Interviewer: The target is the phosphohistidine phosphatase SixA from Ahrensia sp. R2A130, and the binder is a 70-residue minibinder.

Target sequence: MTMKTLFILRHAKSSWAQPGVADIERPLNGRGRKQCEMLQSWMQQQGIAPARVVASISARTRETVARIAPALGEASIDYVEAIYAGSVDTYLSEIWATKVESLLLVGHNPTCDELVRYLATPGSLEATTLAVQGYPTSALSILKFDGAWSALGRSSAELTNFVTAKSLETT

Starting binder: EEDDDDGGYGQDDVFDALVFARYLRERKDLEGLRRLVRRYRRAFRRYLDKPIFREDFGVEVDIVKRLLSQ

This is the structural model for those sequences.
């Protein structure tokens, strides 16, 4: 029986809003680009290479994916409009359709935060950290579970890692 | 000045919340909108008066301000 792995990433920090630039078009800022560099380096050190990526269509999310691409290897990447503006149920529908053993979902709050809180078994240090600190830009959750993707639900996965830019800066 | 506030939520959070407010409005989920406004109350009070948010989210800004006043 092979464990499945779900990675949930919130896009990195975006640029200051400018007149005439729609929200969906806002790119990362300098700090967001640094967040991506630290994250992809950490992912490579850990040997993290999701088989599939599902990401929001927003510019800040596309750029996040592009800048962590050195860690993504040969992953298939799909940009999905529903991930830009969707609930936990919307994100779960994409997750349940997964046909490979690992998925990286790159999205937005509040849904990233709510989704990880929903899926994670309670009581770990990681789950407690999330509950106290919330889900900042570039935060990555790693969730592991047995069984079908379609059985993934409330408290059905172990949150093995909750990685933030702040935590990476201190190592 | 591009930096977000240290108070737990910043500009990215306000934009993400407004996108989500649109999603909830389109589905007529008033309780979801009330929860969203409670969760983001501090950030909305701090940032929502900036005109830039109305360019894409004028309807959502009006809804949020009405809920903040309740």
């Amino acid at each position: 029986m092979t464990m499945k792995t779900l990675f949930i990433l919130r896009h990195a920090k975006s640029s200051w809003a400018q007149p005439g630039v729609a929200d969906i078009e806002r790119p990362l800022n300098g700090r967001g680009r640094k967040q991506c560099e630290m994250l992809q380096s950490w992912m490579q050190q850990q040997g993290i290479a999701p088989a599939r990526v599902v990401a929001s269509i927003s510019a800040r999310t596309r750029e996040t994916v592009a800048r962590i691409a050195p860690a993504l290897g040969e992953a298939s990447i799909d940009y999905v409009e529903a991930i830009y503006a969707g609930s936990v149920d919307t994100y779960l529908s994409e997750i349940w359709a997964t046909k490979v053993e690992s998925l990286l979902l790159v999205g937005h709050n509040p849904t990233c935060d709510e989704l990880v809180r929903y899926l994670a078994t309670p009581g770990s240090l990681e789950a407690t950290t999330l509950a106290v600190q919330g889900y900042p830009t570039s935060a990555l959750s790693i969730l592991k579970f047995d069984g079908a993707w379609s059985a993934l639900g409330r408290s059905s996965a172990e949150l093995t890692n909750f990685v933030t830019a702040k935590s990476l800066e201190t190592t | 000045e591009e930096d977000d506030d240290d108070g737990g939520y910043g500009q990215d959070d306000v934009f993400d919340a407004l996108v989500f407010a649109r999603y909830l409005r389109e589905r007529k989920d008033l309780e979801g909108l009330r929860r969203l406004v409670r969760r983001y109350r501090r950030a909305f009070r701090r940032y929502l008066d900036k005109p830039i948010f109305r360019e894409d989210f004028g309807v959502e800004v009006d809804i949020v301000k009405r809920l903040l006043s309740q």

What is the site like?

Designer: It is mostly loops, with basic and polar target residues such as Arg10, His11 and Arg60 bordered by Trp16, Tyr84 and Pro110. Every structure and every gain, loss or tie here is a computational estimate rather than a measurement.

Interviewer: Take G8L+Y23F+E55Q. The binder's loop residue Gly8 has no steady contact, Tyr23 in helix 1 lies on target residues Ala85 to Ser87, and Glu55 in helix 3 hydrogen-bonds to the target's Gly20. What happens to binding?

Designer: Predicted strength increases, making this the current lead. Leu8 reaches target Gly134, and Gln55 bonds to the Gly20 and Val21 backbone. Phe23 gives up a hydrogen bond to Ser87 but keeps the packing, suggesting the hydroxyl is dispensable. No swap can take sole credit.

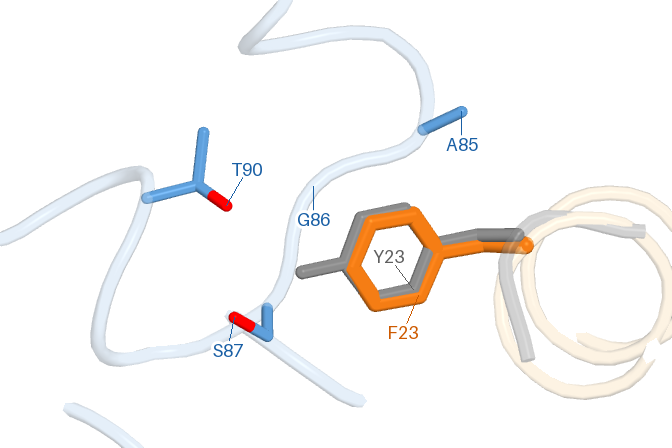
Y23F beside target Ala85, Gly86 and Ser87, with the old side chain gray, the new one orange and target residues blue. Throughout, dashed lines are the polar contacts of just the one model drawn; some don't hold up in repeat predictions, and the text doesn't count them.

Interviewer: In the binder's loops, Lys50 rests on target Trp16, while Asp56 touches Ala22 and bonds to the Asp23 backbone. Should I prioritize K50I+D56P?

Designer: No, predicted binding falls. Ile50 only grazes Trp16, and Pro56 makes no lasting contact, probably because proline cannot supply that hydrogen bond.

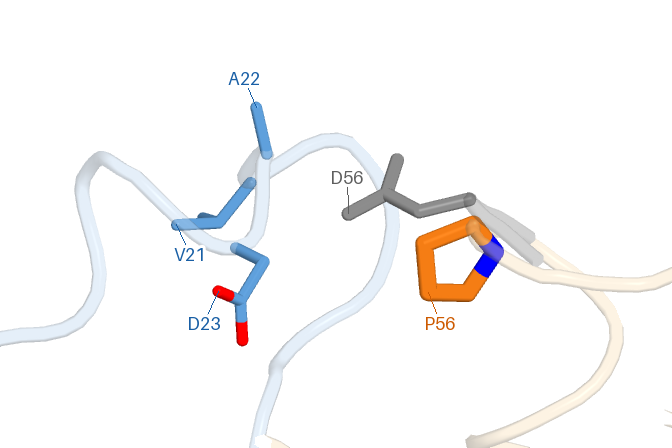
D56P near target Val21, Ala22 and Asp23.

Interviewer: Gln11 in helix 1 leans on target Trp16, and the loop's Lys28 has no partner. How does Q11P+K28R rank against the current lead?

Designer: The variant is predicted to be stronger and takes over. Pro11 keeps the Trp16 contact, joined by binder Phe15 and Ile52, while Arg28 stays unengaged. Proline may steady the start of the helix.

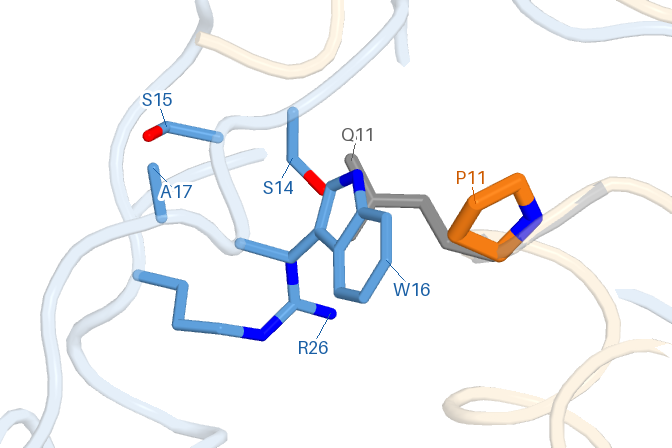
Q11P beside target Ser15, Trp16 and Ala17.

Interviewer: Is E2D+F15Y likely to strengthen binding? Glu2, in the opening loop, contacts target Ser15 to Ala17, and Phe15 in helix 1 sits against Trp16 and Arg26.

Designer: No, the prediction is much weaker. The shorter Asp2 loses its hold, while Tyr15 keeps both partners and adds Ala17. Lost loop bonds or a poorly accommodated hydroxyl could be responsible.

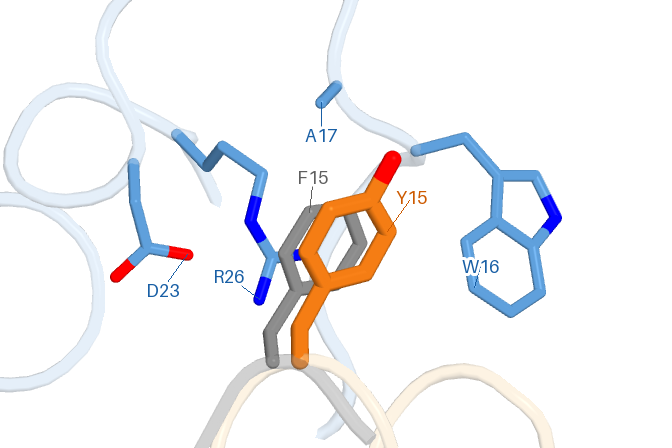
F15Y among target Trp16, Ala17, Asp23 and Arg26.

Interviewer: Besides Phe15, Ile52 in helix 3 touches target Trp16, and the loop's Phe57 touches Asp23. Does F15M+I52V+F57Y bring stronger binding?

Designer: No, modelled binding weakens. Met15 trades target Arg26 for Asp23, Val52 stays on Trp16, and Tyr57 merely brushes Asp23 and Tyr84. Looser packing is a plausible cause.

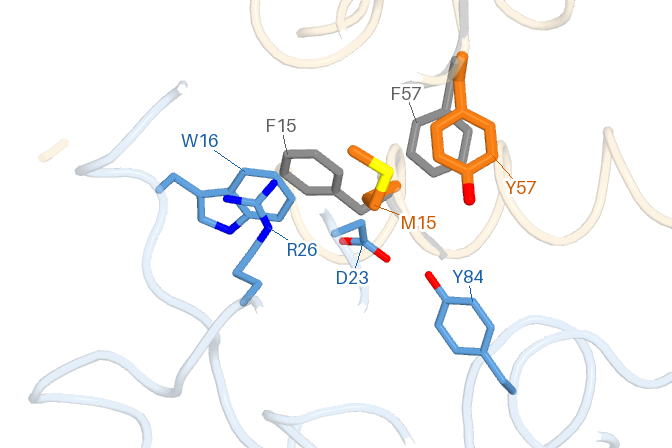
F15M and F57Y with target Trp16, Asp23, Arg26 and Tyr84.

Interviewer: Arg39 in helix 2 forms salt bridges with target Asp113 and Glu114, close to Arg117. The loop's Asp49 has no steady partner. What is the impact of R39S+D49S?

Designer: Computed strength increases, and this becomes the current lead. Neither serine holds the target, but binder Asp6 bonds to target Thr137 and Leu8 reaches Pro136. Relieving repulsion from Arg117 may outweigh the lost bridges, though the swaps aren't separated.

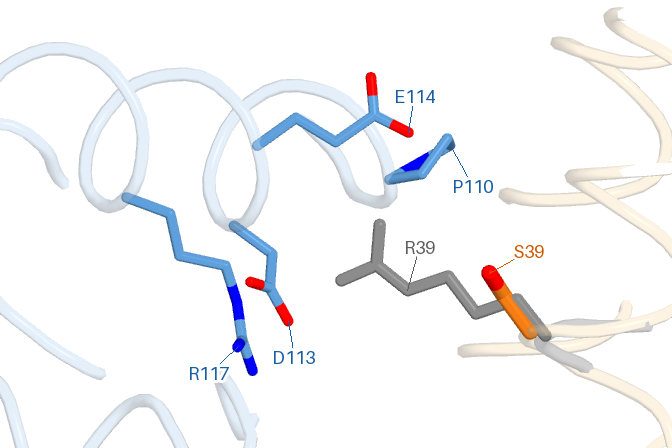
R39S near target Asp113, Glu114 and Arg117.

Interviewer: Does D3Q+F23L deserve priority? Asp3 in the opening loop pairs with target Lys13, and Phe23 covers Ala85 to Ser87.

Designer: No, expected binding drops. Neutral Gln3 loses the salt bridge, and Leu23 reaches only Ser87. A flat ring probably covers that stretch better.

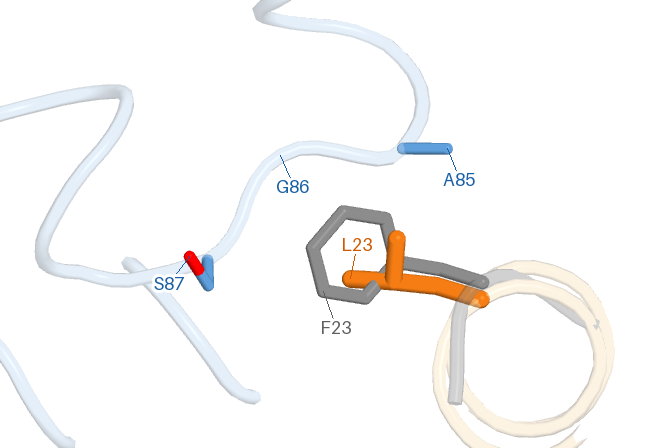
F23L beside target Ala85, Gly86 and Ser87.

Interviewer: In helix 1, Phe15 meets target Trp16 and Arg26, and Val19 meets Tyr84 and Ala85. Which is stronger, F15R+V19M or the current lead?

Designer: The current lead, by a wide predicted margin. Met19 keeps valine's partners. Arg15 gains a salt bridge to target Asp23 but sits near Arg60, whose like charge probably repels it.

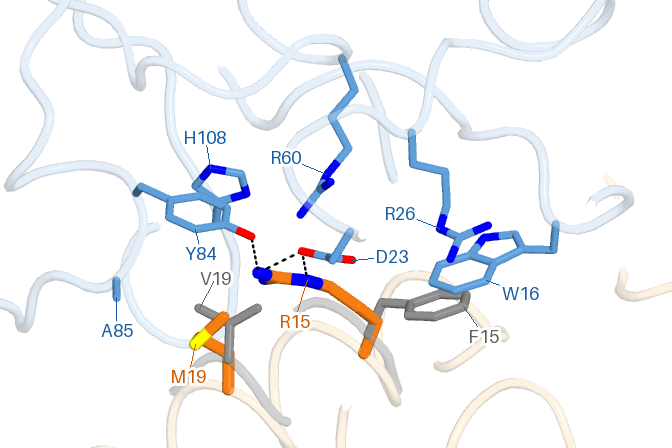
F15R and V19M with target Trp16, Asp23, Arg60, Tyr84 and Ala85.

Interviewer: Asp13, also in helix 1, bridges to target Arg10 and hydrogen-bonds to Asn109. Would D13N+F15V, which replaces the ring on Trp16 too, be likely to help?

Designer: No, it is predicted to weaken binding greatly. Asn13 retains just a hydrogen bond to Arg10, and the small Val15 touches only target Asp23. Charge pairing and packing both appear to suffer.

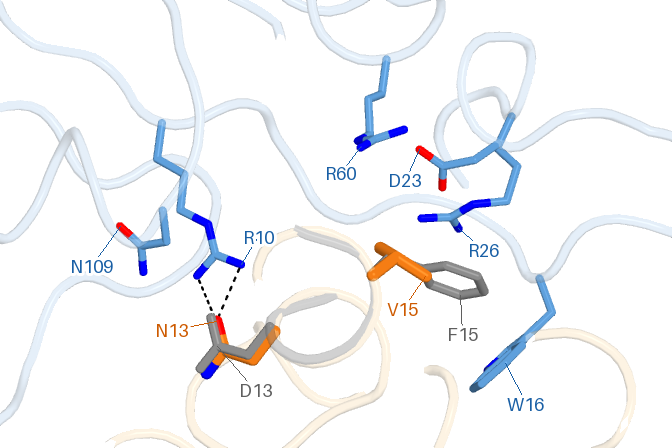
D13N and F15V with target Arg10, Trp16, Asp23 and Asn109.

Interviewer: Pro11 rests on target Trp16, and Gln55 bonds to the Gly20 and Val21 backbone. Does restoring the originals with P11Q+Q55E give stronger binding?

Designer: No, computed binding weakens sharply. Gln11 still touches Trp16, but binder Ile52 slips off it, and Glu55 just lies against target Pro19. Unlike glutamine, charged glutamate cannot donate side-chain hydrogen bonds, which may contribute.

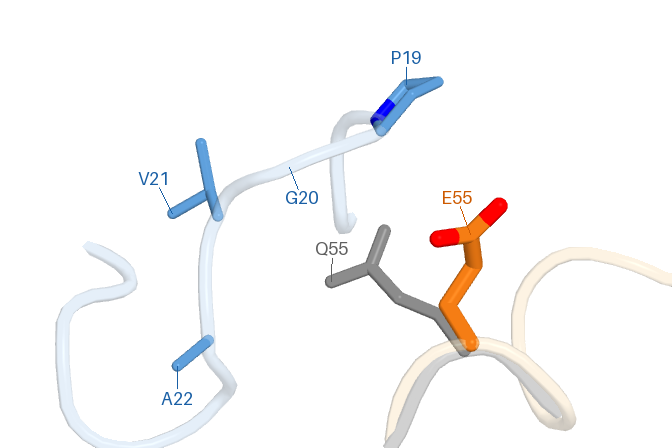
Q55E beside target Pro19, Gly20 and Val21.

Interviewer: At the binder's tip, Glu1 and Glu2 now have no steady contacts. How does E1P+E2K affect binding?

Designer: Predicted strength decreases. Neither new residue engages the target, so direct contacts don't explain it. Losing negative charge near a basic site might.

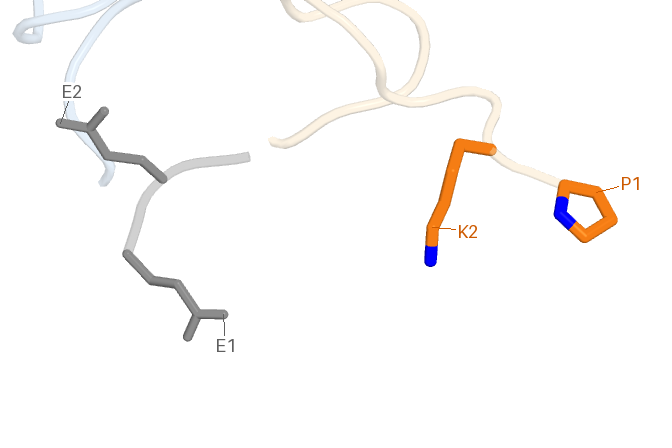
E1P and E2K, with the old binder laid onto the new pose and no target residue close enough to draw.

Interviewer: The loop's Asp6 holds target Arg31, Gln35 and Thr137, while Ala17 in helix 1 has no regular partner. Should I prioritize D6Q+A17T?

Designer: There is no particular reason to, since predicted binding is about unchanged. The current lead stays. Gln6 loses those bonds, and Thr17 skims target Asn109 and Pro110. New contacts from binder Leu8 and Asp12 may compensate.

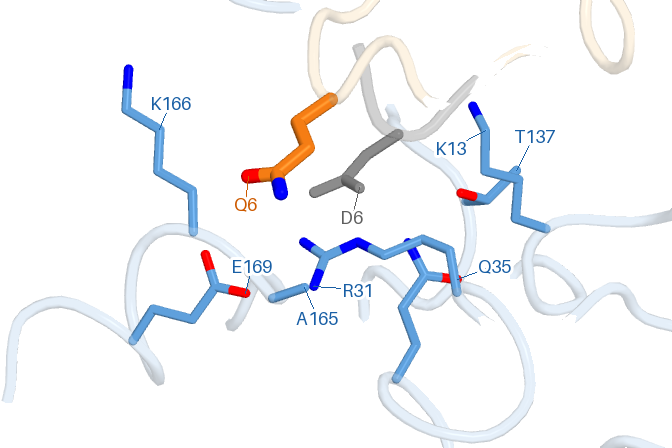
D6Q near target Arg31, Gln35 and Thr137.

Interviewer: Asp12 in helix 1 bridges to target Lys13 and bonds to Ser14, while Asp13 pairs with Arg10. Where does D12K+D13E rank?

Designer: The current lead is predicted to bind far more strongly. The variant has no reliable placement, so its contacts are unknown. Lysine plausibly repels Lys13, and glutamate may be too long.

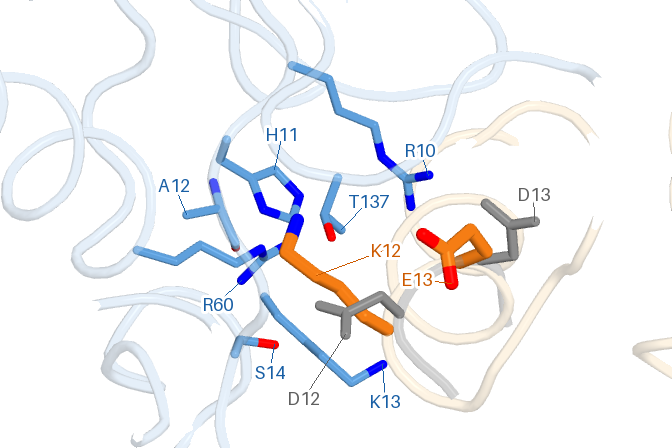
D12K and D13E laid onto the earlier design's pose, near target Arg10, Lys13 and Ser14.

Interviewer: Phe20 in helix 1 covers target Gly86, Ser87 and Pro110, and Phe15 lies on Trp16 and Arg26. Is F15E+F20T likely to bind better?

Designer: No, the expectation is far weaker binding, with no trustworthy pose. Replacing both rings with polar side chains probably removes too much packing.

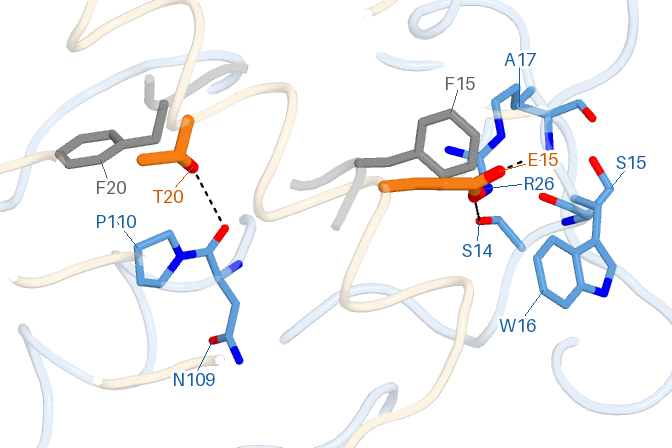
F15E and F20T with target Trp16, Arg26 and Pro110.

Interviewer: In the opening loop, Glu2 is free and Gly7 grazes target Arg10, Lys13 and Thr137. Does E2I+G7Y strengthen binding?

Designer: No, it weakens in the prediction. Ile2 stays free and Tyr7 reaches target Pro136, but binder Asp6 lets go of Thr137. The loop may need glycine's flexibility.

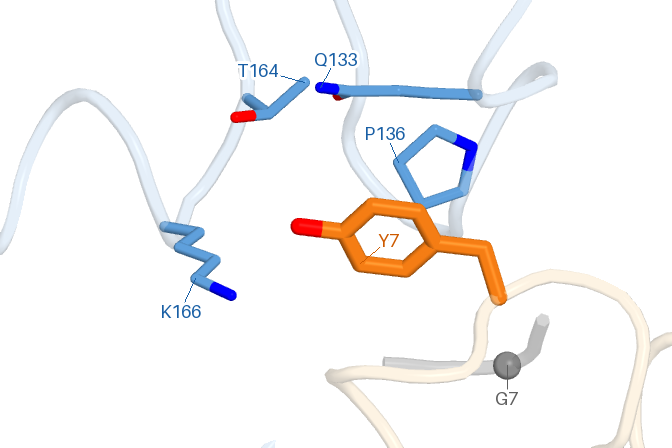
G7Y near target Gln133 and Pro136, with the old binder laid onto the new pose.

Interviewer: Asp16 in helix 1 bridges target Arg10 and Arg60 and bonds to His11, His108 and Asn109. Phe23 spans Ala85 to Ser87. What does D16H+F23L do?

Designer: Predicted strength decreases greatly, and the binder shifts. His16 contacts target Asp23, Tyr84 and His108 without either salt bridge, while Leu23 hardly reaches Ala85. Losing the carboxylate probably unseats the helix.

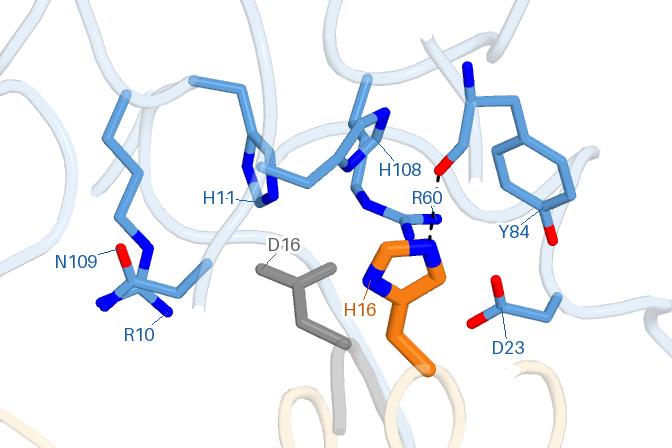
D16H among target Arg10, His11, Arg60 and His108.

Interviewer: Which design comes out best overall?

Designer: The one carrying G8L+Q11P+Y23F+K28R+R39S+D49S+E55Q. It is predicted to bind far better than the start, with a confidently modelled interface.

Final binder: EEDDDDGLYGPDDVFDALVFARFLRERRDLEGLRRLVRSYRRAFRRYLSKPIFRQDFGVEVDIVKRLLSQ

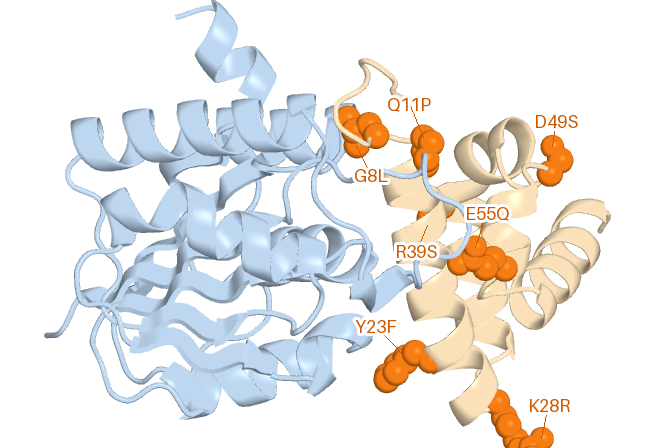
The final complex, with the target pale blue, the binder pale orange and side chains that differ from the start as orange spheres.

Interviewer: So what does this target want?

Designer: Swaps came in groups, so individual roles are inferred. The predictions favor aspartates at binder positions 12, 13 and 16, facing target Lys13, Arg10 and Arg60. Around them, they favor nonpolar packing: Pro11, Phe15 and Ile52 on target Trp16, and Phe20 and Phe23 over Gly86 and Ser87. Binder Gln55 and Asp56 supply hydrogen bonds to the target's backbone.

They disfavor neutralizing or reversing the central charges, replacing Phe15, shrinking the other rings, and placing positive side chains beside the target's arginines or lysines, even where a salt bridge is on offer.